Researcher: The target is an L,D-TPase catalytic domain-containing protein from Rhodospirillales.

Target sequence: MATIKVIAPDKLIYKNQTYKCSIGLSGVSDSKKENDGTTPAGKYKIRSVLYRADKVTRPVTLLDADPIETNDVWCDNPQKKEYNRKVKYSNDFTTEKLWREDNLYDLIVVIGYNDDPVIAGKGSAIFMHVAKPDYETTRGCIALKLADLYQILKTLKPLDTIFILNS

Starting minibinder: QNLFGGSGNPEEGWRRFKRDVTELLDRLEDADEGGAGAARQAVLEFLQRNLRALRRAARNRNNRRLQERLDLFEQALRVYLEDFAR

Nothing here is measured; every structure and outcome is predicted.

What is the expected binding outcome of L25D+F73M+Y80E?

Modeller: Probably greatly diminished binding. In the parent sequence, binder L25 lies against target K157, F73 against target L62, and Y80 against both of those and target T155. The candidate has no reliable docked arrangement. Placing two carboxylates where nonpolar surfaces meet is a plausible cause, though the three mutations cannot be separated.

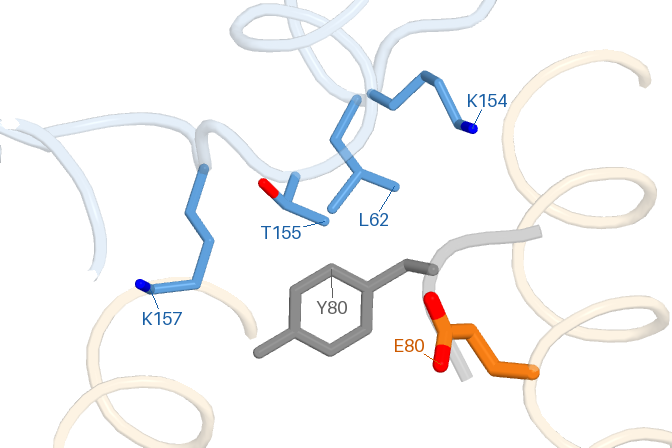
Binder Y80E laid onto the parent's pose, with the old side chain gray, the new one orange, and target L62, K154, T155 and K157 blue. Only one of the repeated predictions is pictured each time, with dashes for its possible hydrogen bonds; the text goes by what most predictions agree on, which may be fewer bonds.

Researcher: Is K18E+L25P+Y80N expected to enhance or reduce affinity?

Modeller: It is expected to reduce it sharply. Binder K18 normally forms a salt bridge with target D64 and touches target P158. Glutamate would reverse that charge, proline could distort helix 1, and asparagine removes the ring at position 80. These are inferences, since the candidate's placement is uncertain.

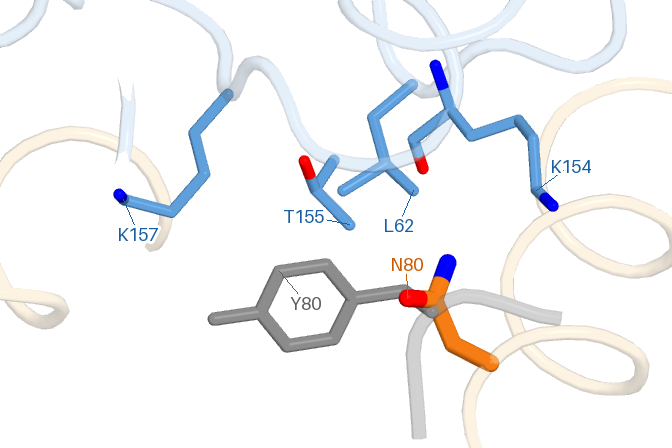
Binder Y80N overlaid on the parent's pose, beside target L62, K154, T155 and K157.

Researcher: Is L25A+R69E+F73I+V79Q worse at binding than the parent sequence?

Modeller: Yes, it is predicted to be far worse, with no dependable complex. In the parent, binder L25, F73 and V79 meet target K157, L62 and V60 respectively, while binder R69 only grazes target D64. Shrinking two nonpolar side chains and making a third polar may cost too much hydrophobic contact.

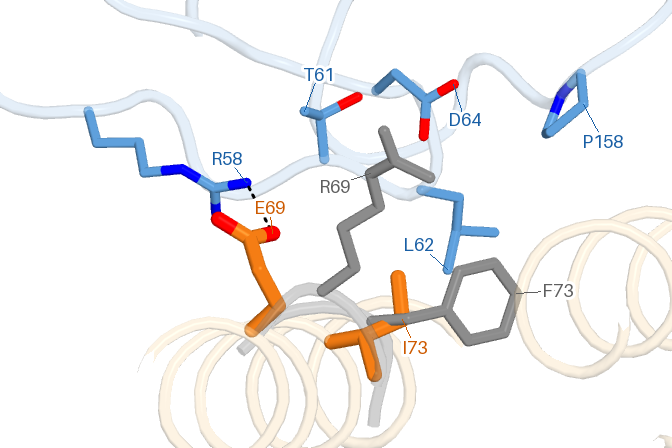
Binder F73I+R69E with target R58, T61, L62, D64 and P158.

Researcher: What would you expect from K18H+T22F+L25K+A76Y?

Modeller: Expect much weaker binding. Binder A76, on helix 3, nestles against target V60, T61 and L62. Binder T22 meets target K157 and P158 and hydrogen-bonds to the latter's backbone. No trustworthy arrangement emerges for the candidate, but large rings may crowd both sites. The salt bridge to target D64 is also at risk, and binder K25 would put a positive charge beside target K157.

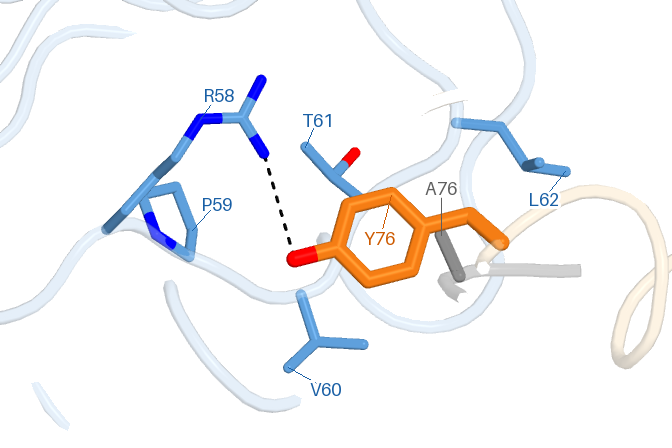
Binder A76Y with target R58, P59, V60, T61 and L62.

Researcher: What is the expected outcome of L25V+D26Y+L72F+D83E?

Modeller: Probably about unchanged binding, so the parent sequence stays. Binder V25 keeps the contact with target K157, and F72 keeps the one with target R58. Binder Y26 gives up a salt bridge to target K157 but rests against it, no longer puts an acid near target D160, and hydrogen-bonds to D160 and the target backbone. Binder E83 still meets target T155, adding a salt bridge to target K154 and a hydrogen bond to target Q151. Meanwhile, binder K18, R19 and T22 lose some contact with the target's 157–159 stretch, so gains and losses may cancel.

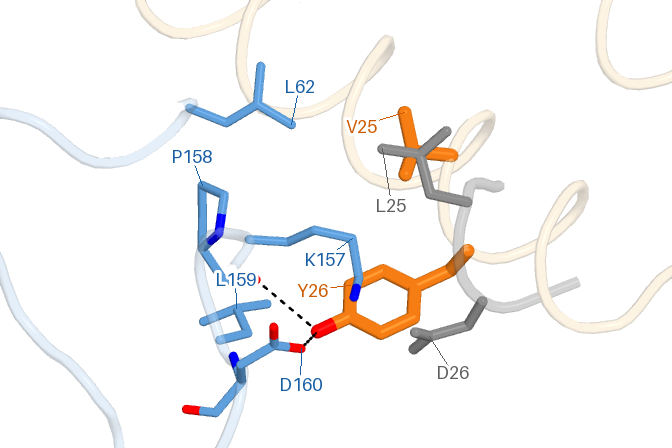
Binder D26Y+L25V with target L62, K157, P158, L159 and D160.

Researcher: Should E29R+L72Q+F73A+L77I be affinity-enhancing or affinity-reducing?

Modeller: It is expected to be strongly reducing. Binder E29 forms salt bridges with target K15 and K157; arginine loses both and brings a like charge near K157. Binder A73 loses steady contact with target L62, although I77 still reaches it, and binder Q72 adds a hydrogen bond to target R58. The charge reversal and the missing ring are the likeliest liabilities.

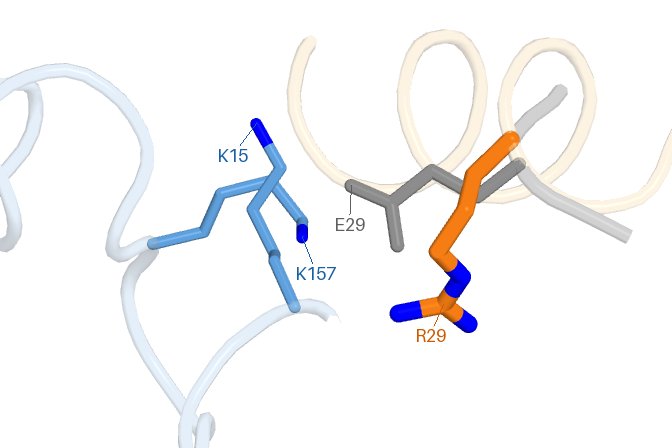
Binder E29R with target K15 and K157.

Researcher: Does W14K+L25E+V79F bind worse than the parent sequence?

Modeller: Yes, much worse in the prediction. Binder W14 only brushes target D64, whereas L25 and V79 sit against target K157 and V60. The candidate cannot be placed reliably. An acid near a lysine might look attractive, but the leucine probably uses the hydrocarbon part of that lysine, a role that suits glutamate poorly.

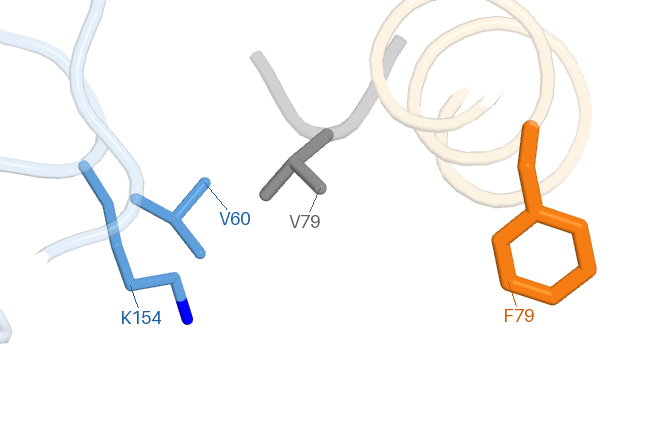
Binder V79F superimposed on the parent's pose, with target V60 and K154.

Researcher: What would you expect if the binder carries L72V+F73T+A76G+D83I?

Modeller: Expect far weaker binding, likely. Binder V72 retains target R58, and I83 reaches target K154 as well as T155. However, binder T73 and G76 merely skim the target around L62, and binder Y80 loses that leucine too. I infer that leaving target L62 poorly covered is costly, and glycine may also loosen helix 3.

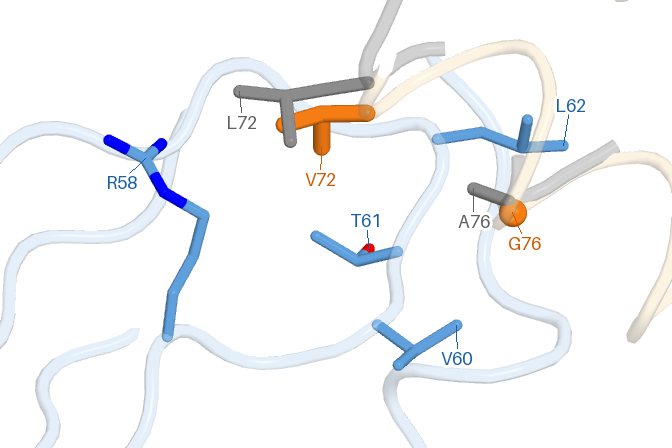
Binder A76G+L72V with target R58, V60, T61 and L62.

Researcher: What binding outcome is expected for W14K+K18H+E29W+Y80D?

Modeller: Probably severely diminished binding. The mutations remove the binder lysine that pairs with target D64, the glutamate that pairs with target K15 and K157, and the ring that spans target L62, T155 and K157. With no credible complex to inspect, I cannot say which loss matters most.

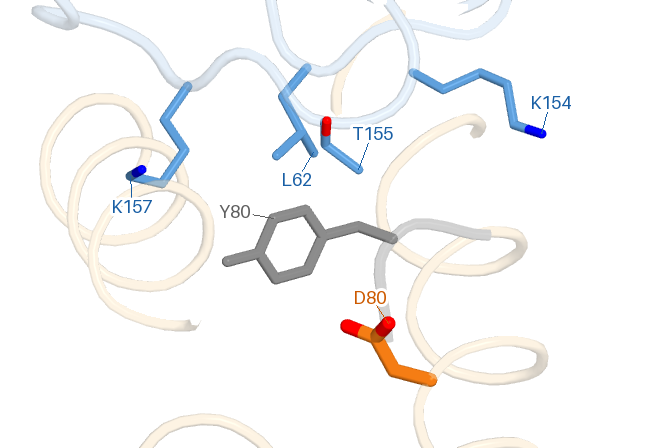
Binder Y80D laid onto the parent's pose, with target L62, K154, T155 and K157.

Researcher: Is E29Q+L72V+Y80G expected to raise or lower affinity?

Modeller: It is expected to lower it greatly. Binder V72 still meets target R58, but Q29 makes no lasting contact in place of the salt bridges. Binder G80 loses target L62 and K157 and only grazes target K154 and T155. This suggests that the charge at 29, the ring at 80, or both are important.

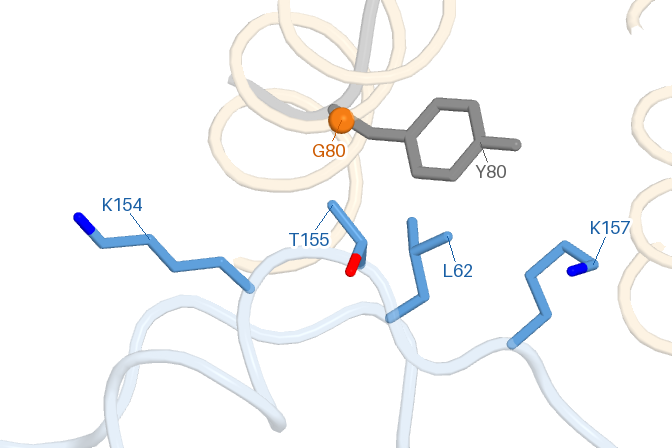
Binder Y80G with target L62, K154, T155 and K157.

Researcher: Is E29R+R69N+L77D a worse binder than the parent sequence?

Modeller: Yes, it is predicted to be far worse, and its position on the target is unresolved. Arginine again replaces the partner of target K15 and K157. Binder L77 touches target L62, so aspartate would put a charge against a hydrophobic side chain. Either could hurt, while binder R69 has little contact to lose.

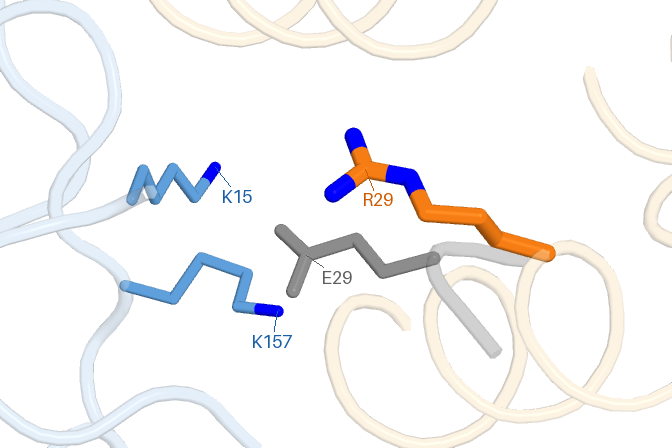
Binder E29R beside target K15 and K157.

Researcher: What would you expect from D26S+R69K+L72I+F73L?

Modeller: Expect much weaker binding, probably. Binder S26 loses the salt bridge to target K157, and L73 scarcely reaches target L62. Binder I72 keeps target R58, while K69 has no steady partner. Binder K18, R19 and T22 also lose contacts, but the same losses occur in the candidate that ties with the parent. That points more toward positions 26 and 73, where serine may be too short and leucine a poor substitute for a ring.

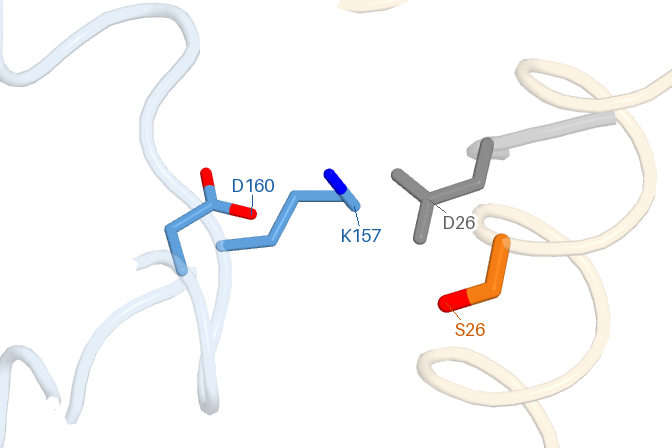
Binder D26S with target K157 and D160.

Researcher: What is the expected binding outcome of L3P+F73Y+L77A+D83I?

Modeller: Probably improved binding, and this candidate becomes the parent sequence. Binder I83 lies against K154 and T155 on a target helix, where aspartate meets only T155. Binder Y73 keeps a ring on target L62, A77 largely withdraws from it, and loop position 3 has no steady contact before or after. Elsewhere, binder D26 and E29 gain hydrogen bonds to the backbone of target M1 and binder V79 gains target K154, while some contacts with target P158 and L159 disappear.

The added nonpolar contact at 83 may help, but D83I also appears in a much poorer candidate, so it cannot guarantee a gain and no single mutation earns the credit.

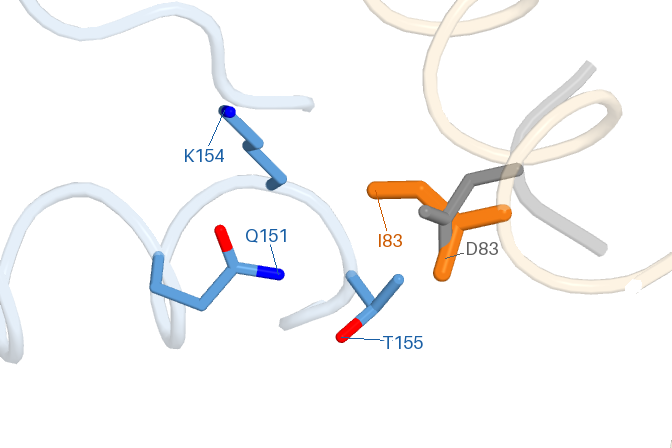
Binder D83I with target Q151, K154 and T155.

Researcher: On that parent, is R69D+Q75H+Y80F expected to enhance or reduce affinity?

Modeller: It is expected to enhance it, and these mutations are carried forward too. Binder H75 rests on target V60, which glutamine only brushes. Binder F80 keeps the tyrosine's contacts with target L62, T155 and K157, suggesting that the hydroxyl is dispensable. Position 69 has no steady target contact in either sequence. Closer contact with target V60 is a possible explanation, but it is not isolated.

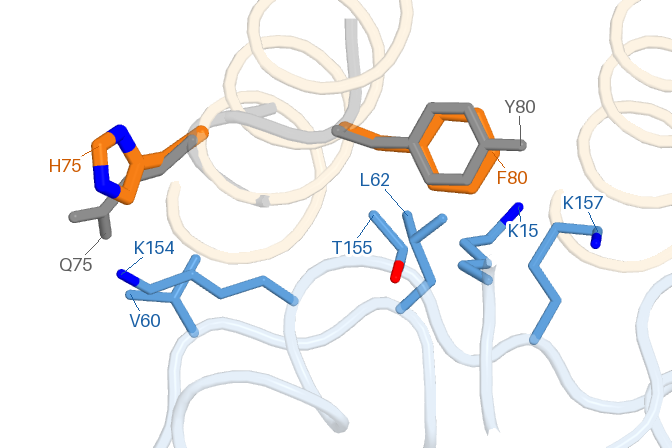
Binder Y80F+Q75H with target K15, V60, L62, K154, T155 and K157.

Researcher: Is T22W+R65D+A76L worse at binding than this parent sequence?

Modeller: Yes, it is predicted to be far worse, with no convincing bound arrangement. Binder R65 forms a salt bridge with target D66, which aspartate would repel. Binder T22 sits against target K157 and P158, and A76 against target T61 and L62. As before, enlarging both may hold the helices away from the target.

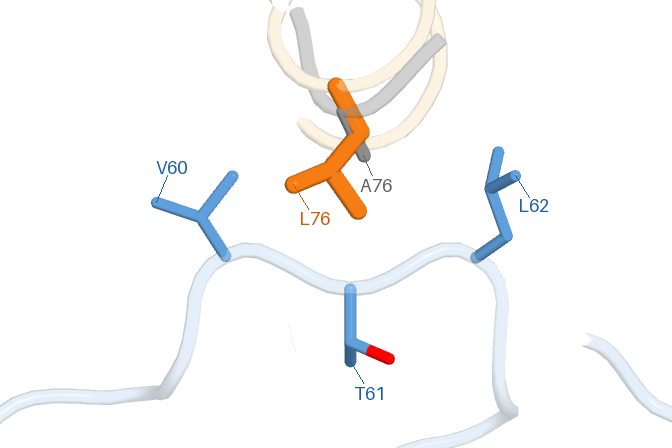
Binder A76L overlaid on the parent's pose, with target V60, T61 and L62.

Researcher: Which design is best overall?

Modeller: The one carrying L3P+R69D+F73Y+Q75H+L77A+Y80F+D83I. It is predicted to bind better than the start, and its interface is modelled with confidence.

Final sequence: QNPFGGSGNPEEGWRRFKRDVTELLDRLEDADEGGAGAARQAVLEFLQRNLRALRRAARNRNNRRLQEDLDLYEHAARVFLEIFAR

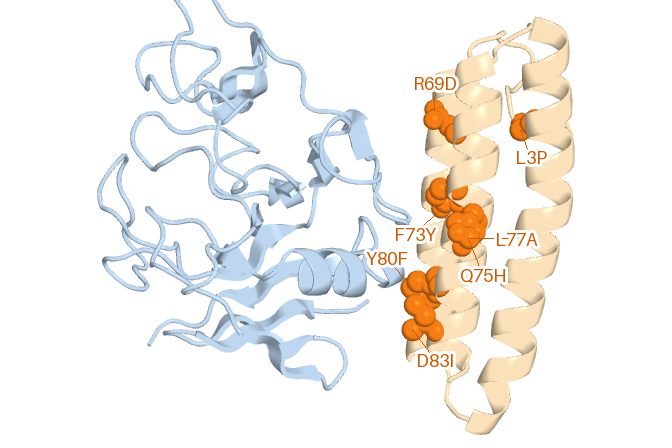
The whole final complex, with the target pale blue, the binder pale orange, and side chains that differ from the start as orange spheres.

Researcher: What does this target want from a binder?

Modeller: Every candidate combines mutations, so preferences at single positions are inferred. On binder helix 3, the predictions favor a largely nonpolar face: aromatic rings at 73 and 80 against target L62, with alanine at 76 for a close fit. Around these, binder H75 and V79 cover target V60, I83 meets target K154 and T155, and L72 meets target R58. Position 77 can be as small as alanine.

On helix 1, they favor a compact threonine at 22 and leucine or valine at 25, beside target K157. Complementary charges complete the interface: binder E29 with target K15 and K157, binder D26 with target K157, binder K18 with target D64 and, from helix 3, binder R65 with target D66. Tyrosine at 26 appears tolerable in one combination.

The predictions disfavor reversing the charges at binder 18, 29 or 65, losing the rings at 73 or 80, placing bulky residues at 22 or 76, introducing charge at 25, 77 or 80, and putting proline or glycine at helical contact positions.